# Editing a minibinder against the Jonesia UPF0102 protein Jden_0993

Target sequence: MTTRTYTLGQTGETYAAQWLQKRGYAILERNWRAAYPMRGEIDIIARDGATLVIVEVKTRTTQHCGHPSEAVTPRKLTQLRRLAAAWLTHAGVRPRELRFDVISVLAPSNRYATPTNEWHIDHLKDVRP

Starting binder sequence: MKFETYREELPPEKAFKLIRKKLKEKPDYIEEYYNPNIDNLILFLYYKGRIEVFFFKPNEKEYKKLLKEIQ

Computed backbone of the complex, before any changes:
């Protein structure tokens, strides 16, 4: 018997991917990292119709619900844009449109008694500097 | 799996013509990602409500010419 412990972030990312799938997104990648020496990773790469969507997942235990001040930092956005270009080269796919999204997952204080599919999600579409 | 809408790589003269047309639409800004080792150029054109992506195979001369166009 093997017991596995997942981090809160890993649980939130898995839920975010499932949440997107239920809403018609195709999940193309999870936790993708470019080849050395490029640093960083993309949490989720998805397809929303004809648009490639780069998704950053932020899992929190405090009640912060989709406020603009909770947006990804400019430095992280720059990193995600570079990683997206690297992924497009790597995968050889040529979408017409791109979008950068943030999914904020709020894990309730009693999260072990609350099924993950009931955790709160704010989906912030088209995040820009 | 391919996207249903899919960009083709264009010959340089057609690519410059298309890009000039898109620049007339006044994107908020443009990012370019060039890898000279494989002559791979990706452009992100930021518009209100969308980011359009373009794919090129320019040599360095063509890339430098394109940079002057988008500055």

All structures and binding outcomes here were computed, not measured.

## Candidate 1: R7Y and Y33F

The binder's loop residue R7 lay against target R96 and shared a backbone hydrogen bond with target R94, while its Y33 rested on the target's helical R82 and A85. It was R7Y with Y33F whose consequences were modelled first: predicted binding worsened greatly.

The binder shifted. F33 kept its partners and added target R81, but Y7 only grazed R94, so losing that backbone bond may have loosened the loop.

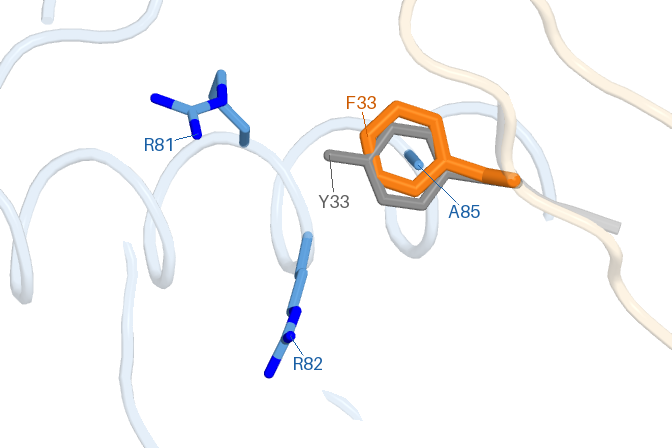
Y33F beside target R81, R82 and A85, with the old side chain gray, the new one orange and target residues blue. Throughout, dashed lines are the polar contacts of just the one model drawn; the text follows the consensus of the predictions, so the two can differ.

## Candidate 2: F3M and F55D

Binder F3 nestled among target R47, A50, L52, V93 and P95, and binder F55 met target L88, R94 and P95. Carrying F3M and F55D, the binder was predicted to fall far short of the working design, still the starting sequence.

No reliable placement emerged. Two rings had left largely nonpolar surroundings, where aspartate would probably be especially costly.

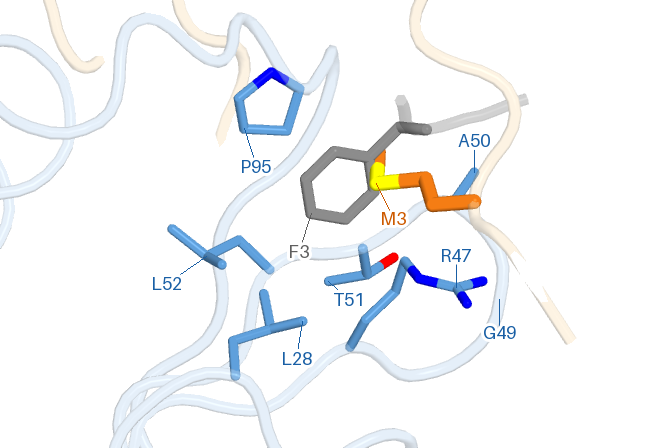
F3M, laid onto the earlier pose, near target R47, A50, L52 and P95.

## Candidate 3: Y6E and Y46W

Binder Y6 leaned on target R94. Binder Y46, on the second strand, touched target R81 and R128 and hydrogen-bonded to R81. The Y6E/Y46W variant seemed, by prediction, to bind more strongly, and became the working design.

E6 stayed against R94. W46 gave up the hydrogen bond but also reached target F100 and P129, and binder D28 gained a salt bridge to R128, though binder E9 lost its own to R94. The broader ring and an acid near arginine could each have helped.

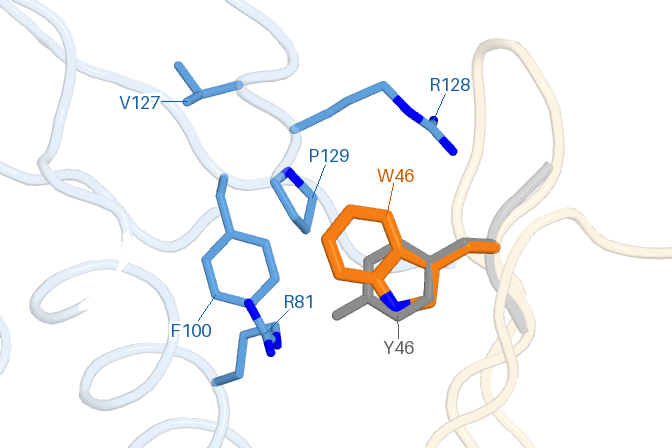
Y46W among target R81, F100, R128 and P129.

## Candidate 4: F44R and I51T

Binder F44 covered target A85, L88 and L98. Binder I51, on the third strand, touched target L98 and F100 and paired with L98's backbone. With F44R and I51T, predicted binding deteriorated sharply.

The complex could not be modelled with confidence. Both edits put polar groups into a hydrophobic patch, a likely penalty.

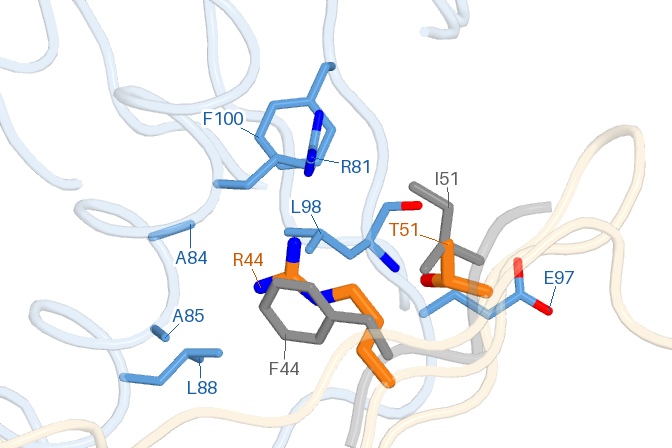
F44R and I51T, laid onto the earlier pose, near target A85, L88, L98 and F100.

## Candidate 5: E6Y and I51K

Binder E6 lay along target R94, and binder I51 against target L98 and F100. The binder carrying E6Y and I51K greatly underperformed the working design in predicted binding.

Its position was uncertain. Tyrosine had been tolerated at position 6 in the starting design, so burying a lysine was the likelier problem.

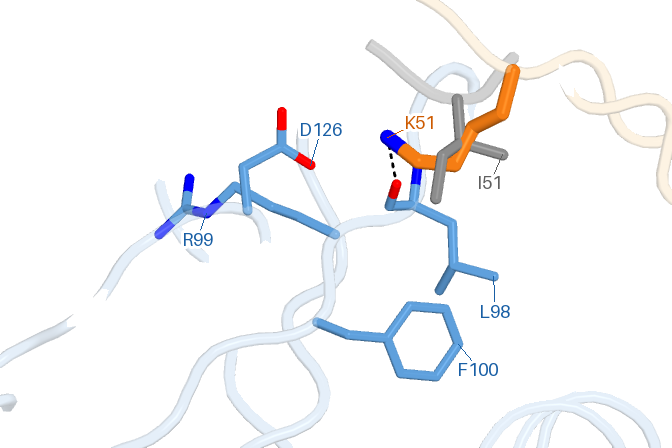
I51K near target L98, R99, F100 and D126.

## Candidate 6: R7L and I51V

Binder R7 now hydrogen-bonded with both R94 and R96 of the target, while binder I51 still met target L98 and F100. The R7L/I51V variant was expected to bind far less strongly.

No dependable arrangement was found. Leucine cannot make side-chain hydrogen bonds and valine fills less space than isoleucine; either might have mattered.

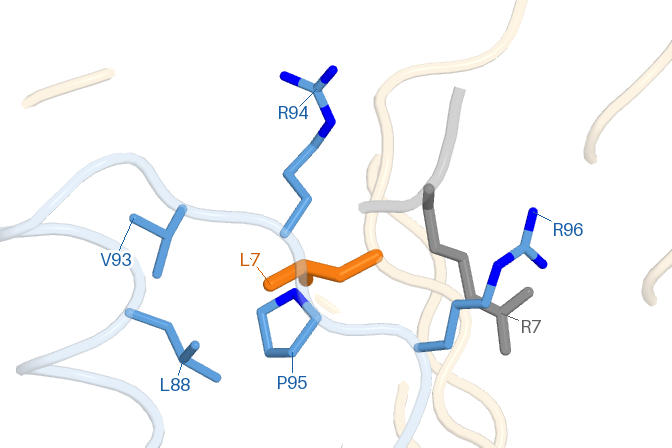
R7L, laid onto the earlier pose, near target R94, P95 and R96.

## Candidate 7: E6L and E52P

Binder E6 contacted target R94, whereas binder E52, in the third strand, only skimmed target R96. The computed consequence of E6L and E52P was much poorer binding.

Both new residues made faint contact, and the D28 salt bridge to target R128 disappeared. Proline may have distorted a strand whose neighbouring residues paired with the target's backbone.

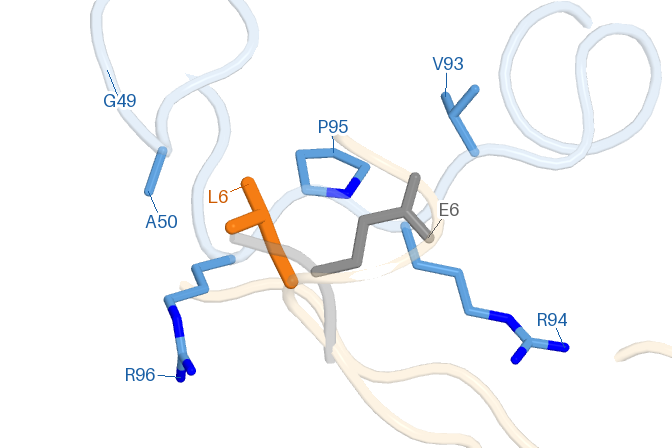
E6L near target V93, R94, P95 and R96.

## Candidate 8: E6D and E31L

Binder E6 sat by target R94, and binder E31, on the first strand, formed a salt bridge with target R81. Bearing E6D and E31L, the design trailed the working design widely in modelled binding.

D6 kept its contact, but L31 had no lasting partner and binder W46 lost target F100. A new salt bridge from binder R50 to target E97 apparently could not compensate.

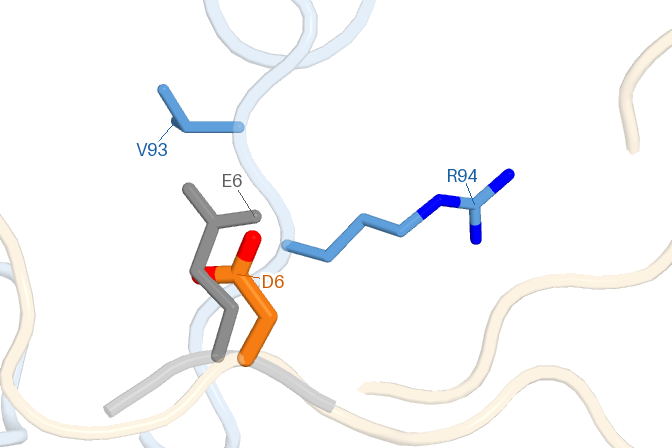
E6D beside target V93 and R94.

## Candidate 9: E8H and I42T

Binder E8 hardly met target R94, while binder I42 rested on the target helix at A85 and L88. The E8H/I42T variant appeared, in the prediction, to bind much more weakly.

It had no trustworthy docking. Since E8 contributed little contact, the smaller, polar threonine was the more plausible cause.

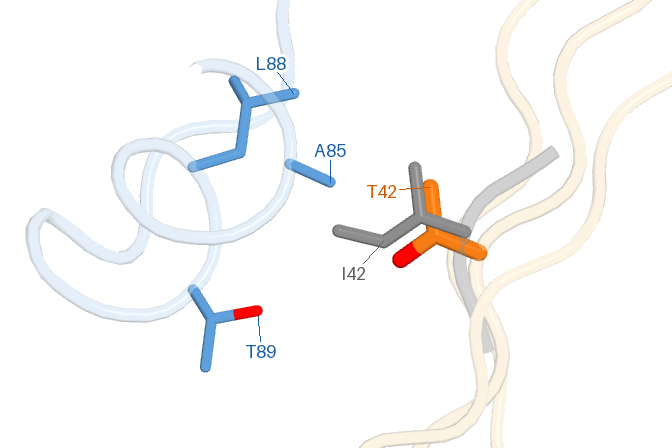
I42T, laid onto the earlier pose, near target A85, L88 and T89.

## Candidate 10: T5G and E9L

Binder T5 brushed target A50 and R96, and binder E9 lay against target R94. With T5G and E9L, predicted binding improved, and both edits entered the working design.

G5's backbone hydrogen-bonded to target R96, L9 kept the R94 contact, and binder E6 gained a hydrogen bond to R94's backbone. Glycine's flexibility may have let the loop settle closer, though leucine could have shared the credit.

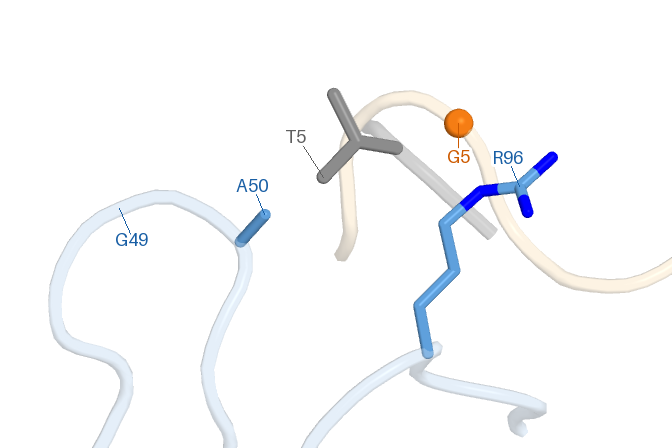
T5G near target G49, A50 and R96.

## Candidate 11: R7E and R50L

Binder R7 bonded with target R94 and R96, despite sharing their positive charge, and binder R50 touched target E97. The binder with R7E and R50L fell far behind the working design in computed binding.

E7 formed a salt bridge with R96 but kept only one of R7's hydrogen bonds. L50 made slight contact, and the D28 salt bridge was lost. Matching charges evidently did not make up for these losses.

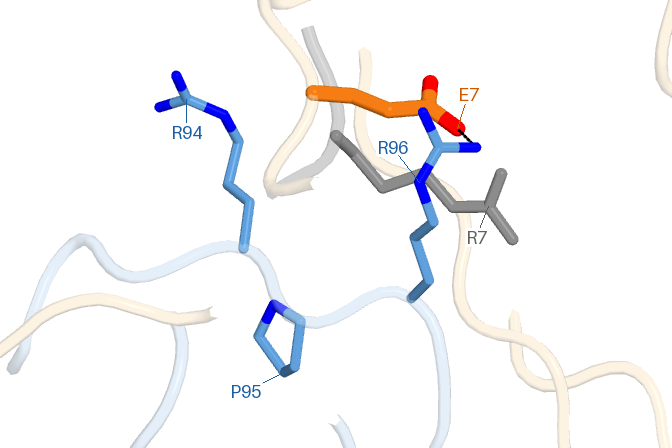
R7E beside target R94, P95 and R96.

## Candidate 12: F3I and R7W

Binder F3 now also reached target L28 and T51, while binder R7 held target R94 and R96. The F3I/R7W variant was predicted to bind far less well.

The models gave no convincing complex. Isoleucine may have underfilled F3's site, or tryptophan may have disrupted the loop's hydrogen bonds.

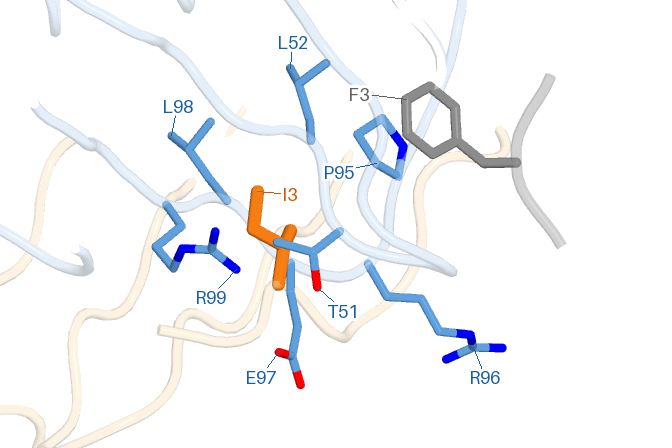
F3I, laid onto the earlier pose, near target T51, L52 and P95.

## Candidate 13: E6L and F44W

Binder E6 touched target V93 and bonded to the backbone of target R94; binder F44 covered target A85, L88 and L98. Under E6L and F44W, expected binding dropped steeply.

The binder could not be placed reliably. Leucine removed a hydrogen-bonding side chain, and tryptophan was perhaps too bulky for F44's space.

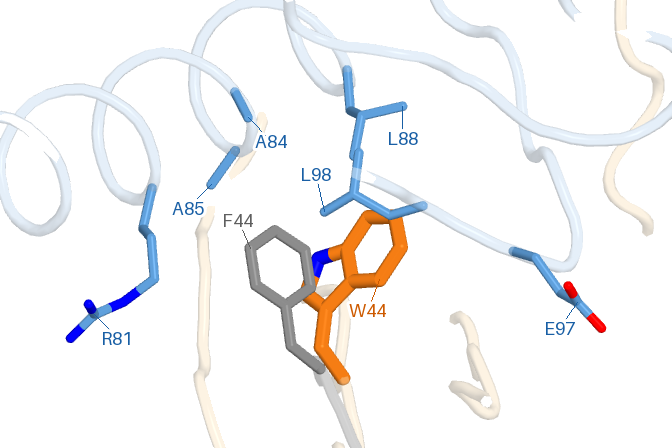
F44W, laid onto the earlier pose, near target A85, L88 and L98.

## Candidate 14: L9Q and Y33W

Binder L9 leaned on target R94, and binder Y33 on target R82 and A85. Carrying L9Q and Y33W, the binder did far worse than the working design in predicted binding.

Q9 scarcely reached R94, while W33 added target R81, as F33 had. These modest contact changes did not explain so large a decline.

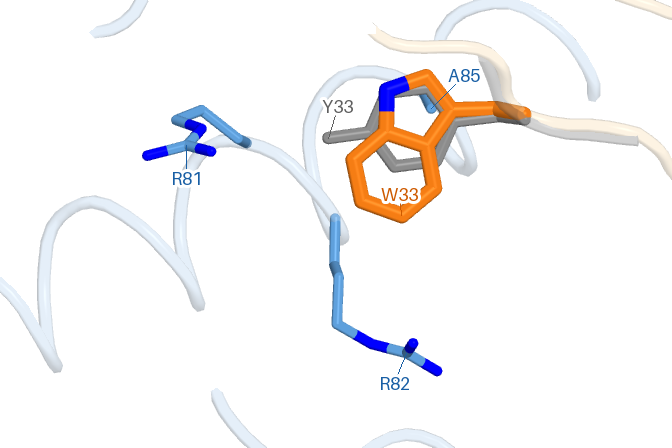
Y33W beside target R81, R82 and A85.

## Candidate 15: G5I and E6Q

Binder G5 hydrogen-bonded to target R96, and binder E6 to the backbone of target R94. The G5I/E6Q variant seemed, by computation, to bind much less strongly.

I5 met target A50 and P95, and Q6 paired with R94's backbone, but binder R7 lost its bonds to the backbones of R94 and R96. The loop had apparently rearranged, perhaps to accommodate isoleucine.

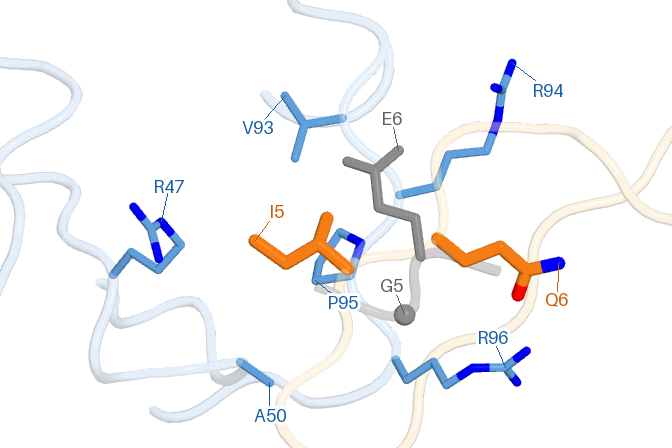
G5I and E6Q near target A50, R94, P95 and R96.

## Candidate 16: G5T and R7G

Binder G5 bonded to target R96, and binder R7 to both R94 and R96. With G5T and R7G, modelled binding worsened markedly.

T5 made only glancing contact, and G7 kept just the backbone pairing with R94. The loop's hydrogen bonds to R96 were gone, a likely reason.

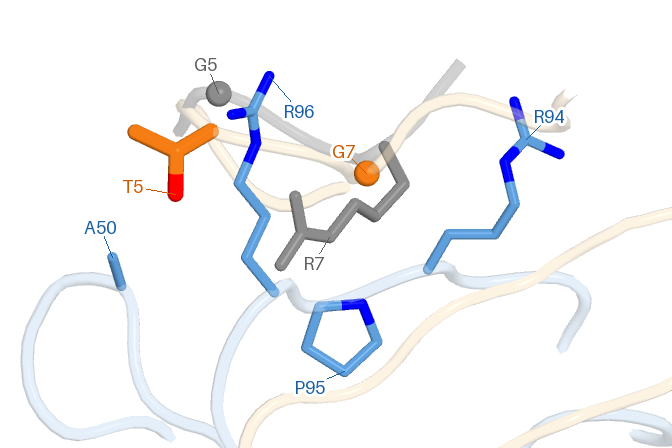
G5T and R7G near target A50, R94, P95 and R96.

## Candidate 17: N40L and G49N

Binder N40, on the second strand, hydrogen-bonded to the target's helical T89. The binder's loop residue G49 grazed target D126 and R128. The binder carrying N40L and G49N outperformed the working design in predicted binding, and replaced it.

L40 lay against T89, N49 remained peripheral, and binder K48 gained a backbone hydrogen bond to R128, although the D28 salt bridge was lost. Nonpolar contact with T89 or an adjusted loop could have been responsible.

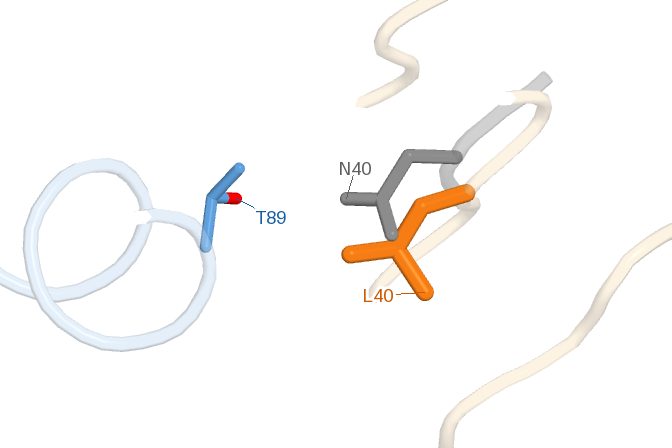
N40L beside target T89.

## The resulting design

Candidate 17 was the best overall, with a confidently modelled interface and far stronger predicted binding than the start. It carried T5G, Y6E, E9L, N40L, Y46W and G49N.

Final binder sequence: MKFEGERELLPPEKAFKLIRKKLKEKPDYIEEYYNPNIDLLILFLWYKNRIEVFFFKPNEKEYKKLLKEIQ

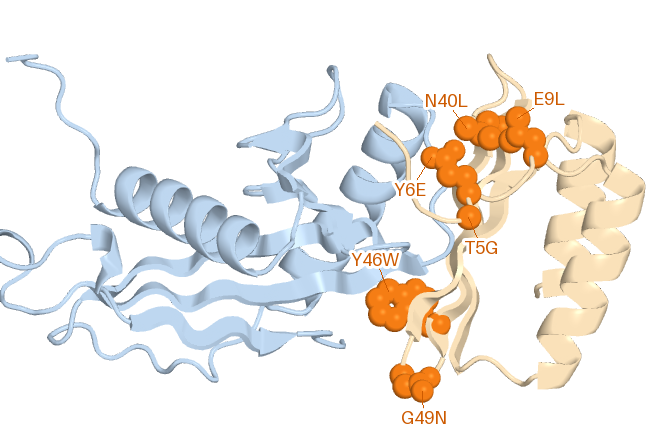
The final complex, with the target pale blue, the binder pale orange and side chains that differ from the start as orange spheres.

## What this target wants

Because edits came in pairs, preferences at single positions remained inferences. The predictions favored a hydrophobic binder sheet, with I42, F44, I51 and F55 covering target L88, L98 and F100, and the backbones of I51 and V53 paired with target L98 and R96. At its edges they favored W46 near target F100 and R128, L40 on target T89, Y33 on the helix and acidic E31 opposite target R81.

In the binder's N-terminal loop, they favored aromatic F3 by target L52 and P95, a flexible G5, and E6, R7 and L9 along target R94 to R96. Every candidate that replaced R7 fared much worse, even one that gained a salt bridge.

The predictions argued against polar or charged residues in the hydrophobic patch, resizing F3, F44 or I51, proline in the pairing strand, and edits that cost the loop its hydrogen bonds.